The starting design is a 67-residue minibinder against MraZ, a transcriptional regulator from Chlorobaculum tepidum.

Target: MPGFIGREQHSVDEKGRLLIPARFRRRFLLQENDPATGAPSRSPVLYVFKADDGSLELYEPSVWSEKEQQLLKLSDFNPDERLLTTMIYARLDQTELDRSGRIALSREMLDHAGIVKDAVIIGANAKMTVWEPLRLERLLSDNASRFAPLANRYI

Starting binder: NPDEEKAKAFVKDKFQIILELFQKGALSAEQVISLARRYATAFDDDEEPSEEILKLLEDFIAKIKNQ

Predicted complex (target, then binder):
Amino acid sequence: MPGFIGREQHSVDEKGRLLIPARFRRRFLLQENDPATGAPSRSPVLYVFKADDGSLELYEPSVWSEKEQQLLKLSDFNPDERLLTTMIYARLDQTELDRSGRIALSREMLDHAGIVKDAVIIGANAKMTVWEPLRLERLLSDNASRFAPLANRYI
Amino acid sequence: NPDEEKAKAFVKDKFQIILELFQKGALSAEQVISLARRYATAFDDDEEPSEEILKLLEDFIAKIKNQ
């Protein structure tokens, strides 16, 4: 199954709803259909994670479940591991894709990302990320000279 | 008015970022003016900006055109 690849800018409406690109929605429809019957499943659910860099990360439940397996290895008896688990789940929420192809972003999510009107959605293979457009441009501009050294080191 | 102060703070913050990108050469003057207009109207999408916000925009555009 192809990953999420691409970048689109869309406006958040007055109810905080953001359009998910149609090419990304095609993946949800394929995964949400019952393969035994071919019948459409219920409205797709996405997990929304408030990332430290100020973006929002959108995960399908199956992808989040894989990450959750790593979290379940942490011990409640270790205070640092318990704190980490609490902080991760405190940053996590869920939303549904509606019939118009939009998801609702809470005020807390919008404030975290600094989004009032415009948002950029970037496919990152297994997940999508949501950015405030000017914050994204500043990130890329501030770090433009770092790409080649980072790529050489880690790729 | 708290809503007006929030909108003014938002616009000033975005204008500062736009100016930084312009000074780095990341944006043309045309792009700067287009973005500034977009952000001046972003906070209340279906309403006209206040006179104070329009003044902030006018002053910012004049600053860019005079550089």

The binder's first helix lies along the target helix bearing L134, E137, R138 and D142. Its second helix and the following loop reach target S11, V116, K117, D118 and E132. None of these binders has been made or tested, so every structure and outcome is a computed prediction.

## Mutant 1: K14Y/I17Q/R38D

Binder K14 forms a salt bridge with target E132, I17 rests against target L134 and R138, and R38 bonds to target S11 and D118. The mutant ranks lower, with no reliable pose. Losing both salt bridges could explain this, though the mutations cannot be judged separately.

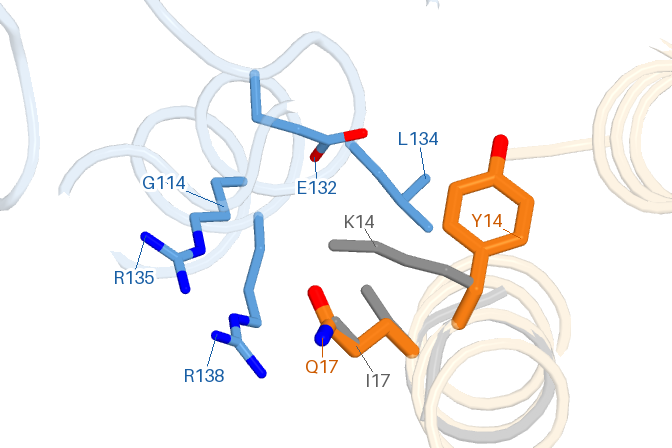
K14Y and I17Q, laid onto the earlier pose near target E132, L134 and R138, with old side chains gray, new ones orange and target residues blue. Throughout, dashed lines are the polar contacts of just the one model drawn; the text goes by what most predictions agree on, which may be fewer bonds.

## Mutant 2: R38N/Y39F/A42E

Beside R38, binder Y39 hydrogen-bonds to target E132 and leans on L134, while A42 grazes target V116 and K117. The modelled interaction gets weaker, and the binder's placement is uncertain. Phenylalanine lacks the hydroxyl and asparagine the charge, so lost polar contacts are a plausible cause.

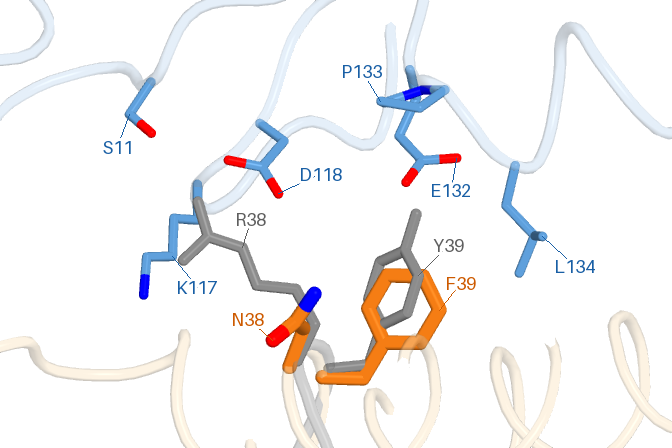
Y39F and R38N, laid onto the earlier pose near target S11, D118, E132 and L134.

## Mutant 3: K14I/K24N/R38E

The three original lysine and arginine side chains pair with target E132, D142 and D118, respectively. This combination ranks lower and yields no trustworthy pose. It probably suffers from stripping positive charges off an acidic surface and setting an acid near D118.

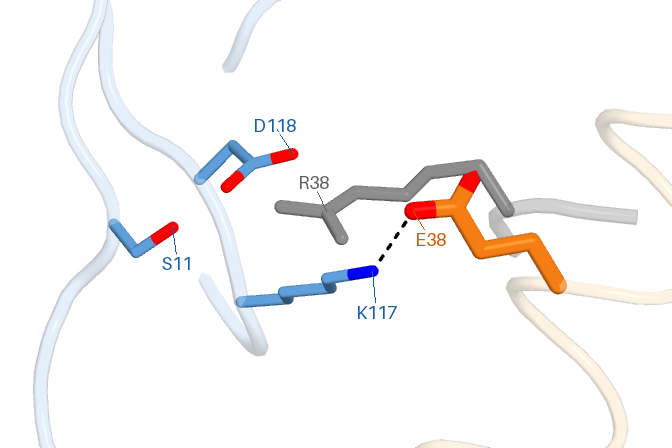
R38E with target S11, K117 and D118.

## Mutant 4: K24N/T41Y/A42Y

Binder K24 pairs with target D142, while T41 and A42 brush target K117. The result is a weaker modelled interaction with no settled pose. The tyrosines may crowd the target loop, or the missing salt bridge may be responsible.

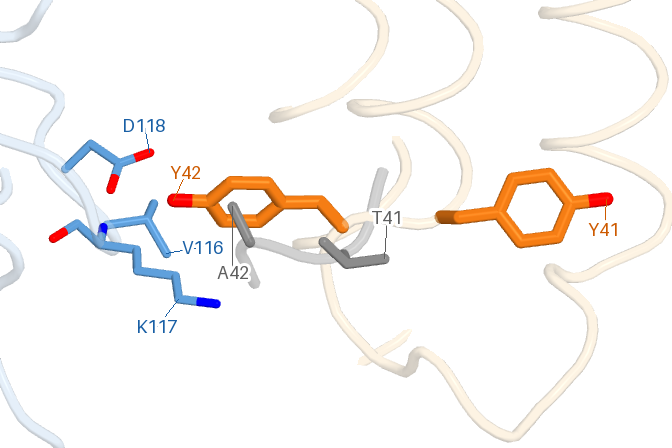
A42Y and T41Y with target V116, K117 and D118.

## Mutant 5: L35Y

L35, in the binder's second helix, has no steady contact with the target. With tyrosine there, the modelled interaction gets stronger, and this becomes the working design.

Y35 packs against target P133 and L134, and binder L27 now meets target E137. The larger ring seems to span a gap that leucine left open, outweighing the loss of binder K14's salt bridge to E132.

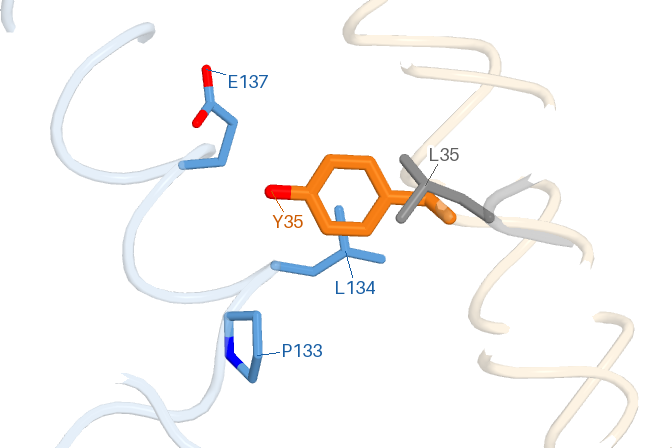
L35Y with target P133, L134 and E137.

## Mutant 6: F10Y/K24R/Q31K

Binder F10 sits on target V116, K24 pairs with target D142, and Q31 makes no lasting contact. The mutant ranks higher, and all three mutations are carried forward.

Y10 stays on V116 and K31 remains free. R24 keeps the salt bridge and adds a hydrogen bond to target S141, as arginine's broad tip allows. Binder K14 regains target E132, and Y35 trades target L134 for packing and a hydrogen bond with E137. The extra bonding may explain the gain, but no mutation is isolated.

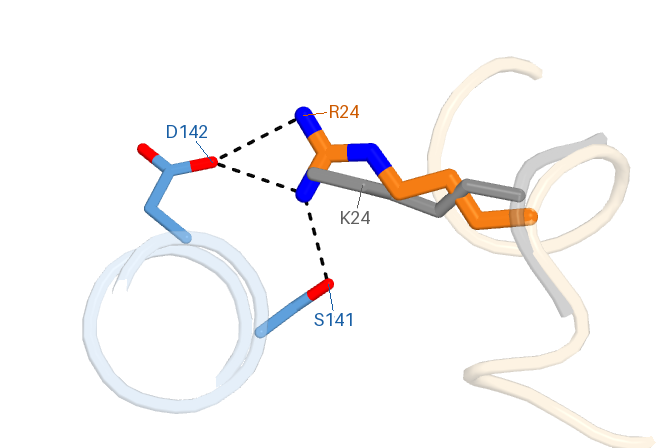
K24R with target S141 and D142.

## Mutant 7: L21D/L27F/Y35V

All three binder positions border target E137: L21 lies against it and R138, L27 skims it, and Y35 hydrogen-bonds to it. The modelled interaction gets far weaker, leaving no dependable pose. Aspartate may repel E137, and valine is probably too short to replace tyrosine.

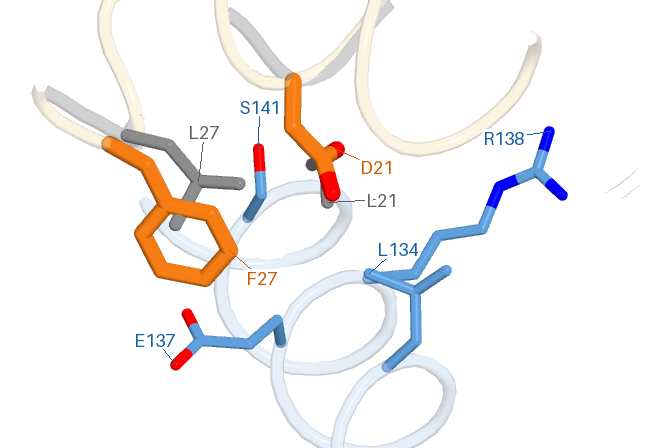
L21D and L27F, laid onto the earlier pose near target L134, E137 and R138.

## Mutant 8: D13E/I18L/T41V

Binder D13 has no steady partner, I18 touches target L134, and T41 now hydrogen-bonds to target K117. Together these mutations rank higher and enter the working design.

E13 stays free, L18 keeps L134, and V41 only grazes K117, which gains a backbone hydrogen bond with binder D44. Binder L21 settles onto target L134 and Y35 onto P133, while R38 and A42 lose some packing. A better fit around L134 is a possible reason, though the credit cannot be divided.

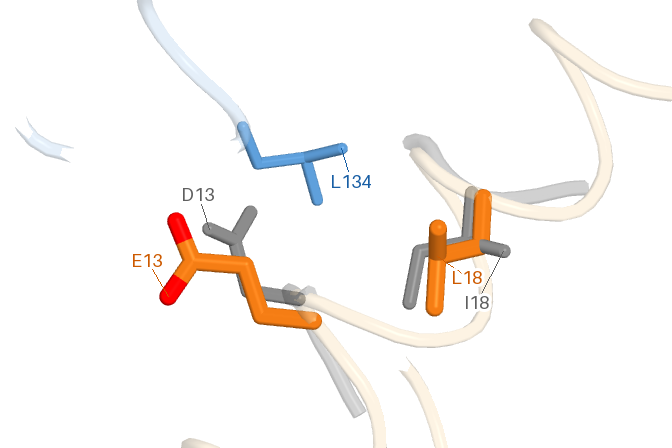
I18L and D13E with target L134.

## Mutant 9: K12E/Q16E/I17E

Binder K12 and Q16 make no steady target contact, whereas I17 lies against target L134 and R138. The ranking hardly moves, so the working design stays. E12 and E16 remain unengaged and E17 only brushes isoleucine's partners, suggesting that this packing is dispensable.

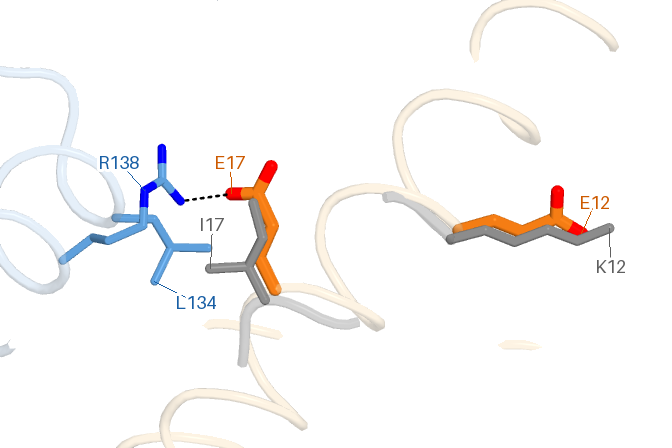
I17E and K12E with target L134 and R138.

## Mutant 10: L18F/L21F/A42S

Binder L18 and L21 both press on target L134, and A42 lightly touches target V116 and K117. This mutant ranks far lower, and its pose is unresolved. The rigid rings may overfill the space around L134, although the serine could also contribute.

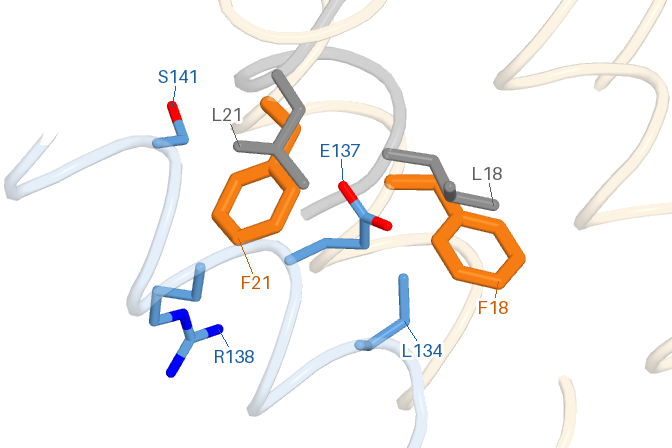
L21F and L18F with target L134, E137 and R138.

## Mutant 11: Y10F/Y35Q/V41D

Binder Y10 covers target V116, Y35 holds target P133 and E137, and V41 grazes target K117. The modelled interaction becomes much weaker.

F10 keeps V116 and D41 still grazes K117, but Q35 merely skims target L134. Binder L27 and D44 lose their contacts, and a new salt bridge from binder E13 to target R135 comes with like-charge encounters nearby. Losing the ring at 35 is the likeliest cause.

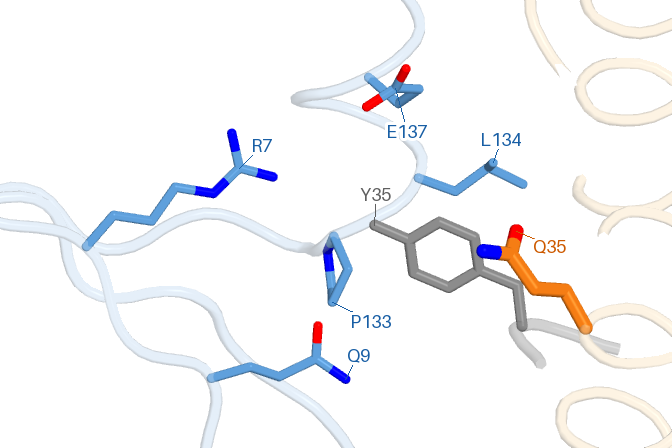
Y35Q with target P133, L134 and E137.

## Mutant 12: I17E/L18M/D44T

Binder I17 and L18 share target L134, I17 also meets R138, and D44 has a backbone hydrogen bond with target K117. The modelled interaction is essentially unchanged, and the working design stands. M18 preserves the packing, E17 makes only glancing contact, and T44 disengages. Flexible methionine apparently fits, and the bond at 44 seems optional.

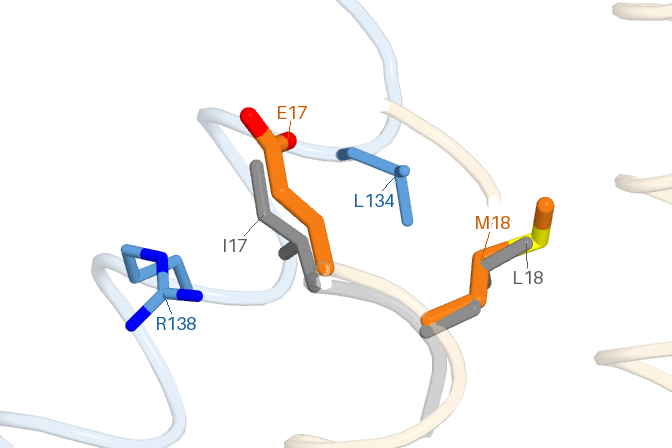
I17E and L18M with target L134 and R138.

## Mutant 13: I17E

Here only binder I17, against target L134 and R138, is replaced. The mutant ranks about level with the working design and is not adopted. E17 touches L134 and forms a salt bridge with R138, while binder K14 slips off L134. The bridge may just offset what is lost, and it is absent from the other I17E mutants.

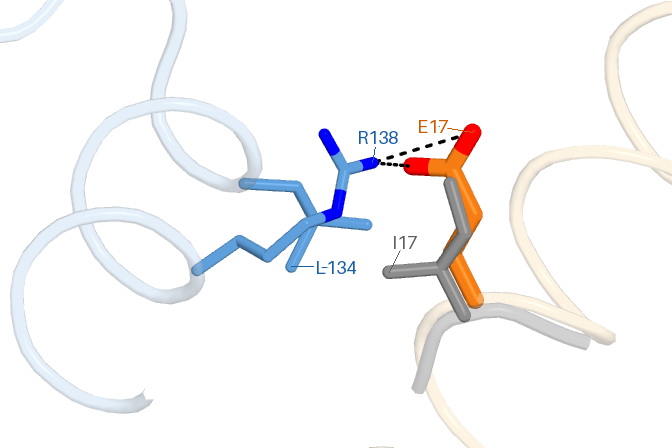
I17E with target L134 and R138.

## Mutant 14: L27M/Y39M/A42T

Binder L27 rests on target E137, and A42 skims target V116 and K117. Y39 packs against target E132 and L134, hydrogen-bonding to the former and to the latter's backbone. The ranking falls sharply, and no convincing pose emerges. Methionine cannot reproduce tyrosine's bonds, a likely cost, but both mutants at 39 also change 42.

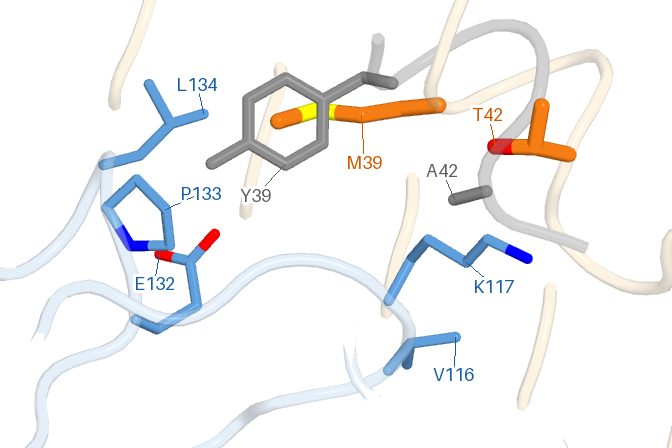
Y39M and A42T with target V116, K117, E132 and L134.

## Mutant 15: Y35I

Binder Y35 lies against target P133 and E137 and hydrogen-bonds to E137. This single mutation makes the modelled interaction far weaker.

I35 has no steady target contact, and binder L21, L27 and D44 lose their holds on target L134, E137 and K117, respectively. Like leucine, isoleucine appears to fall short of the target. Hydrophobicity alone is evidently insufficient, and tyrosine's reach may help seat the rest of the interface.

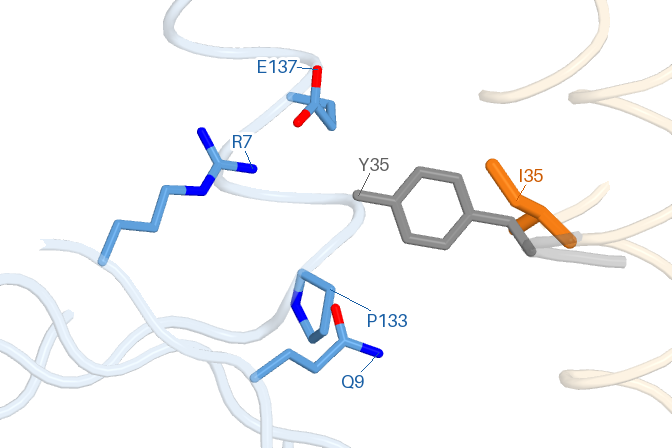
Y35I with target P133 and E137.

## Mutant 16: I17M/E20M/R38K

Binder I17 meets target L134 and R138, E20 brushes R138, and R38 bonds to target S11 and D118. The mutant ranks much lower.

M17 keeps its partners and M20 packs against R138, but K38 only grazes target Q9 and D118, and binder D44 releases target K117. Arginine's length and forked tip probably matter beyond its charge, although R38 is never changed alone.

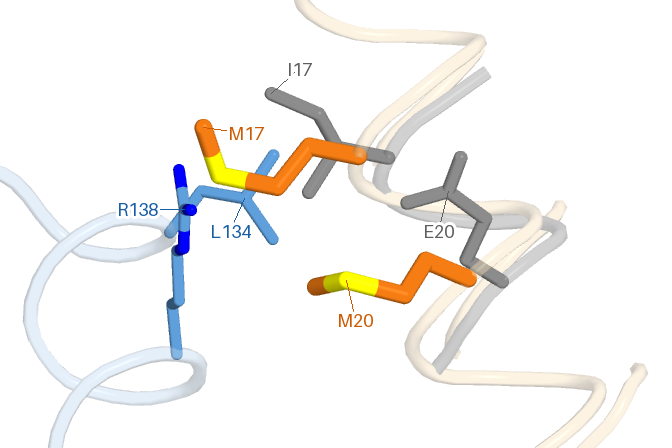
I17M and E20M with target L134 and R138.

## Mutant 17: E20R/L21M/F43L

Binder E20 grazes target R138, L21 contacts target L134, and F43 sits on target V116. A far weaker modelled interaction results.

R20 has no steady partner, M21 spreads across target L134, E137 and R138, and L43 retains V116, while binder K14 leaves L134. These contacts do not explain so large a drop.

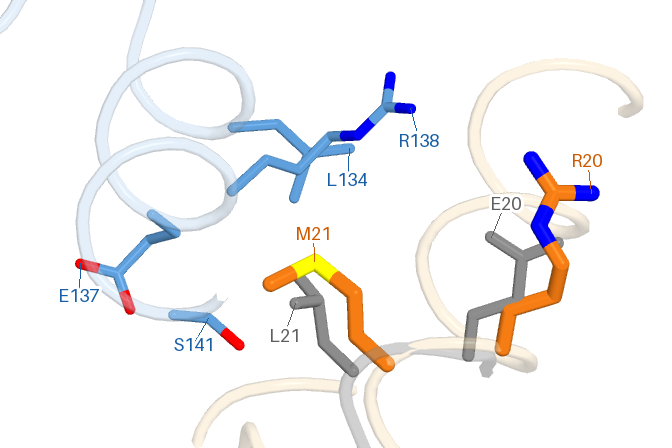
L21M and E20R with target L134, E137 and R138.

## What the target favors

The best design is mutant 8, which carries F10Y/D13E/I18L/K24R/Q31K/L35Y/T41V. It ranks far higher than the start, and its interface is confidently predicted.

Final binder: NPDEEKAKAYVKEKFQILLELFQRGALSAEKVISYARRYAVAFDDDEEPSEEILKLLEDFIAKIKNQ

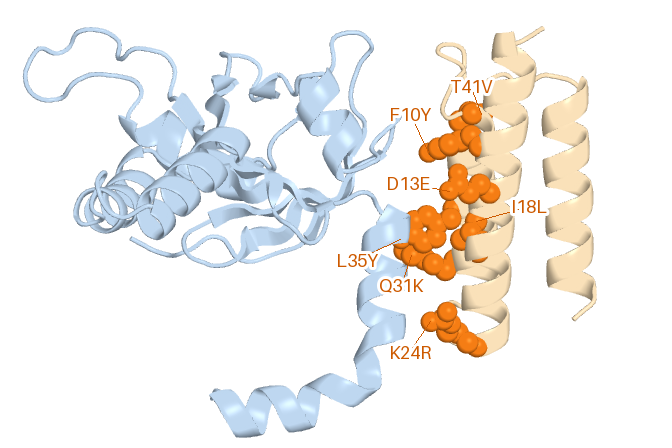
The final complex, with the target pale blue, the binder pale orange and side chains that differ from the start as orange spheres.

The predictions most clearly favor tyrosine at binder position 35, reaching target P133 and E137. Single mutations support it over both leucine and isoleucine.

Evidence from combined mutations is less direct. It favors leucine at binder 21 and leucine or methionine at 18 against target L134, with Y39 and K14 engaging target E132. Arginines suit binder 24 and 38, where each joins a target aspartate and serine: D142 and S141 for R24, D118 and S11 for R38. Aromatic rings at binder 10 and 43 cover target V116. Binder positions 12, 16, 17 and 44 look more tolerant.

The predictions argue against shorter side chains at 35, replacing R38 or Y39, adding bulk around target L134 or K117, and removing the positive charges that face the target's acids.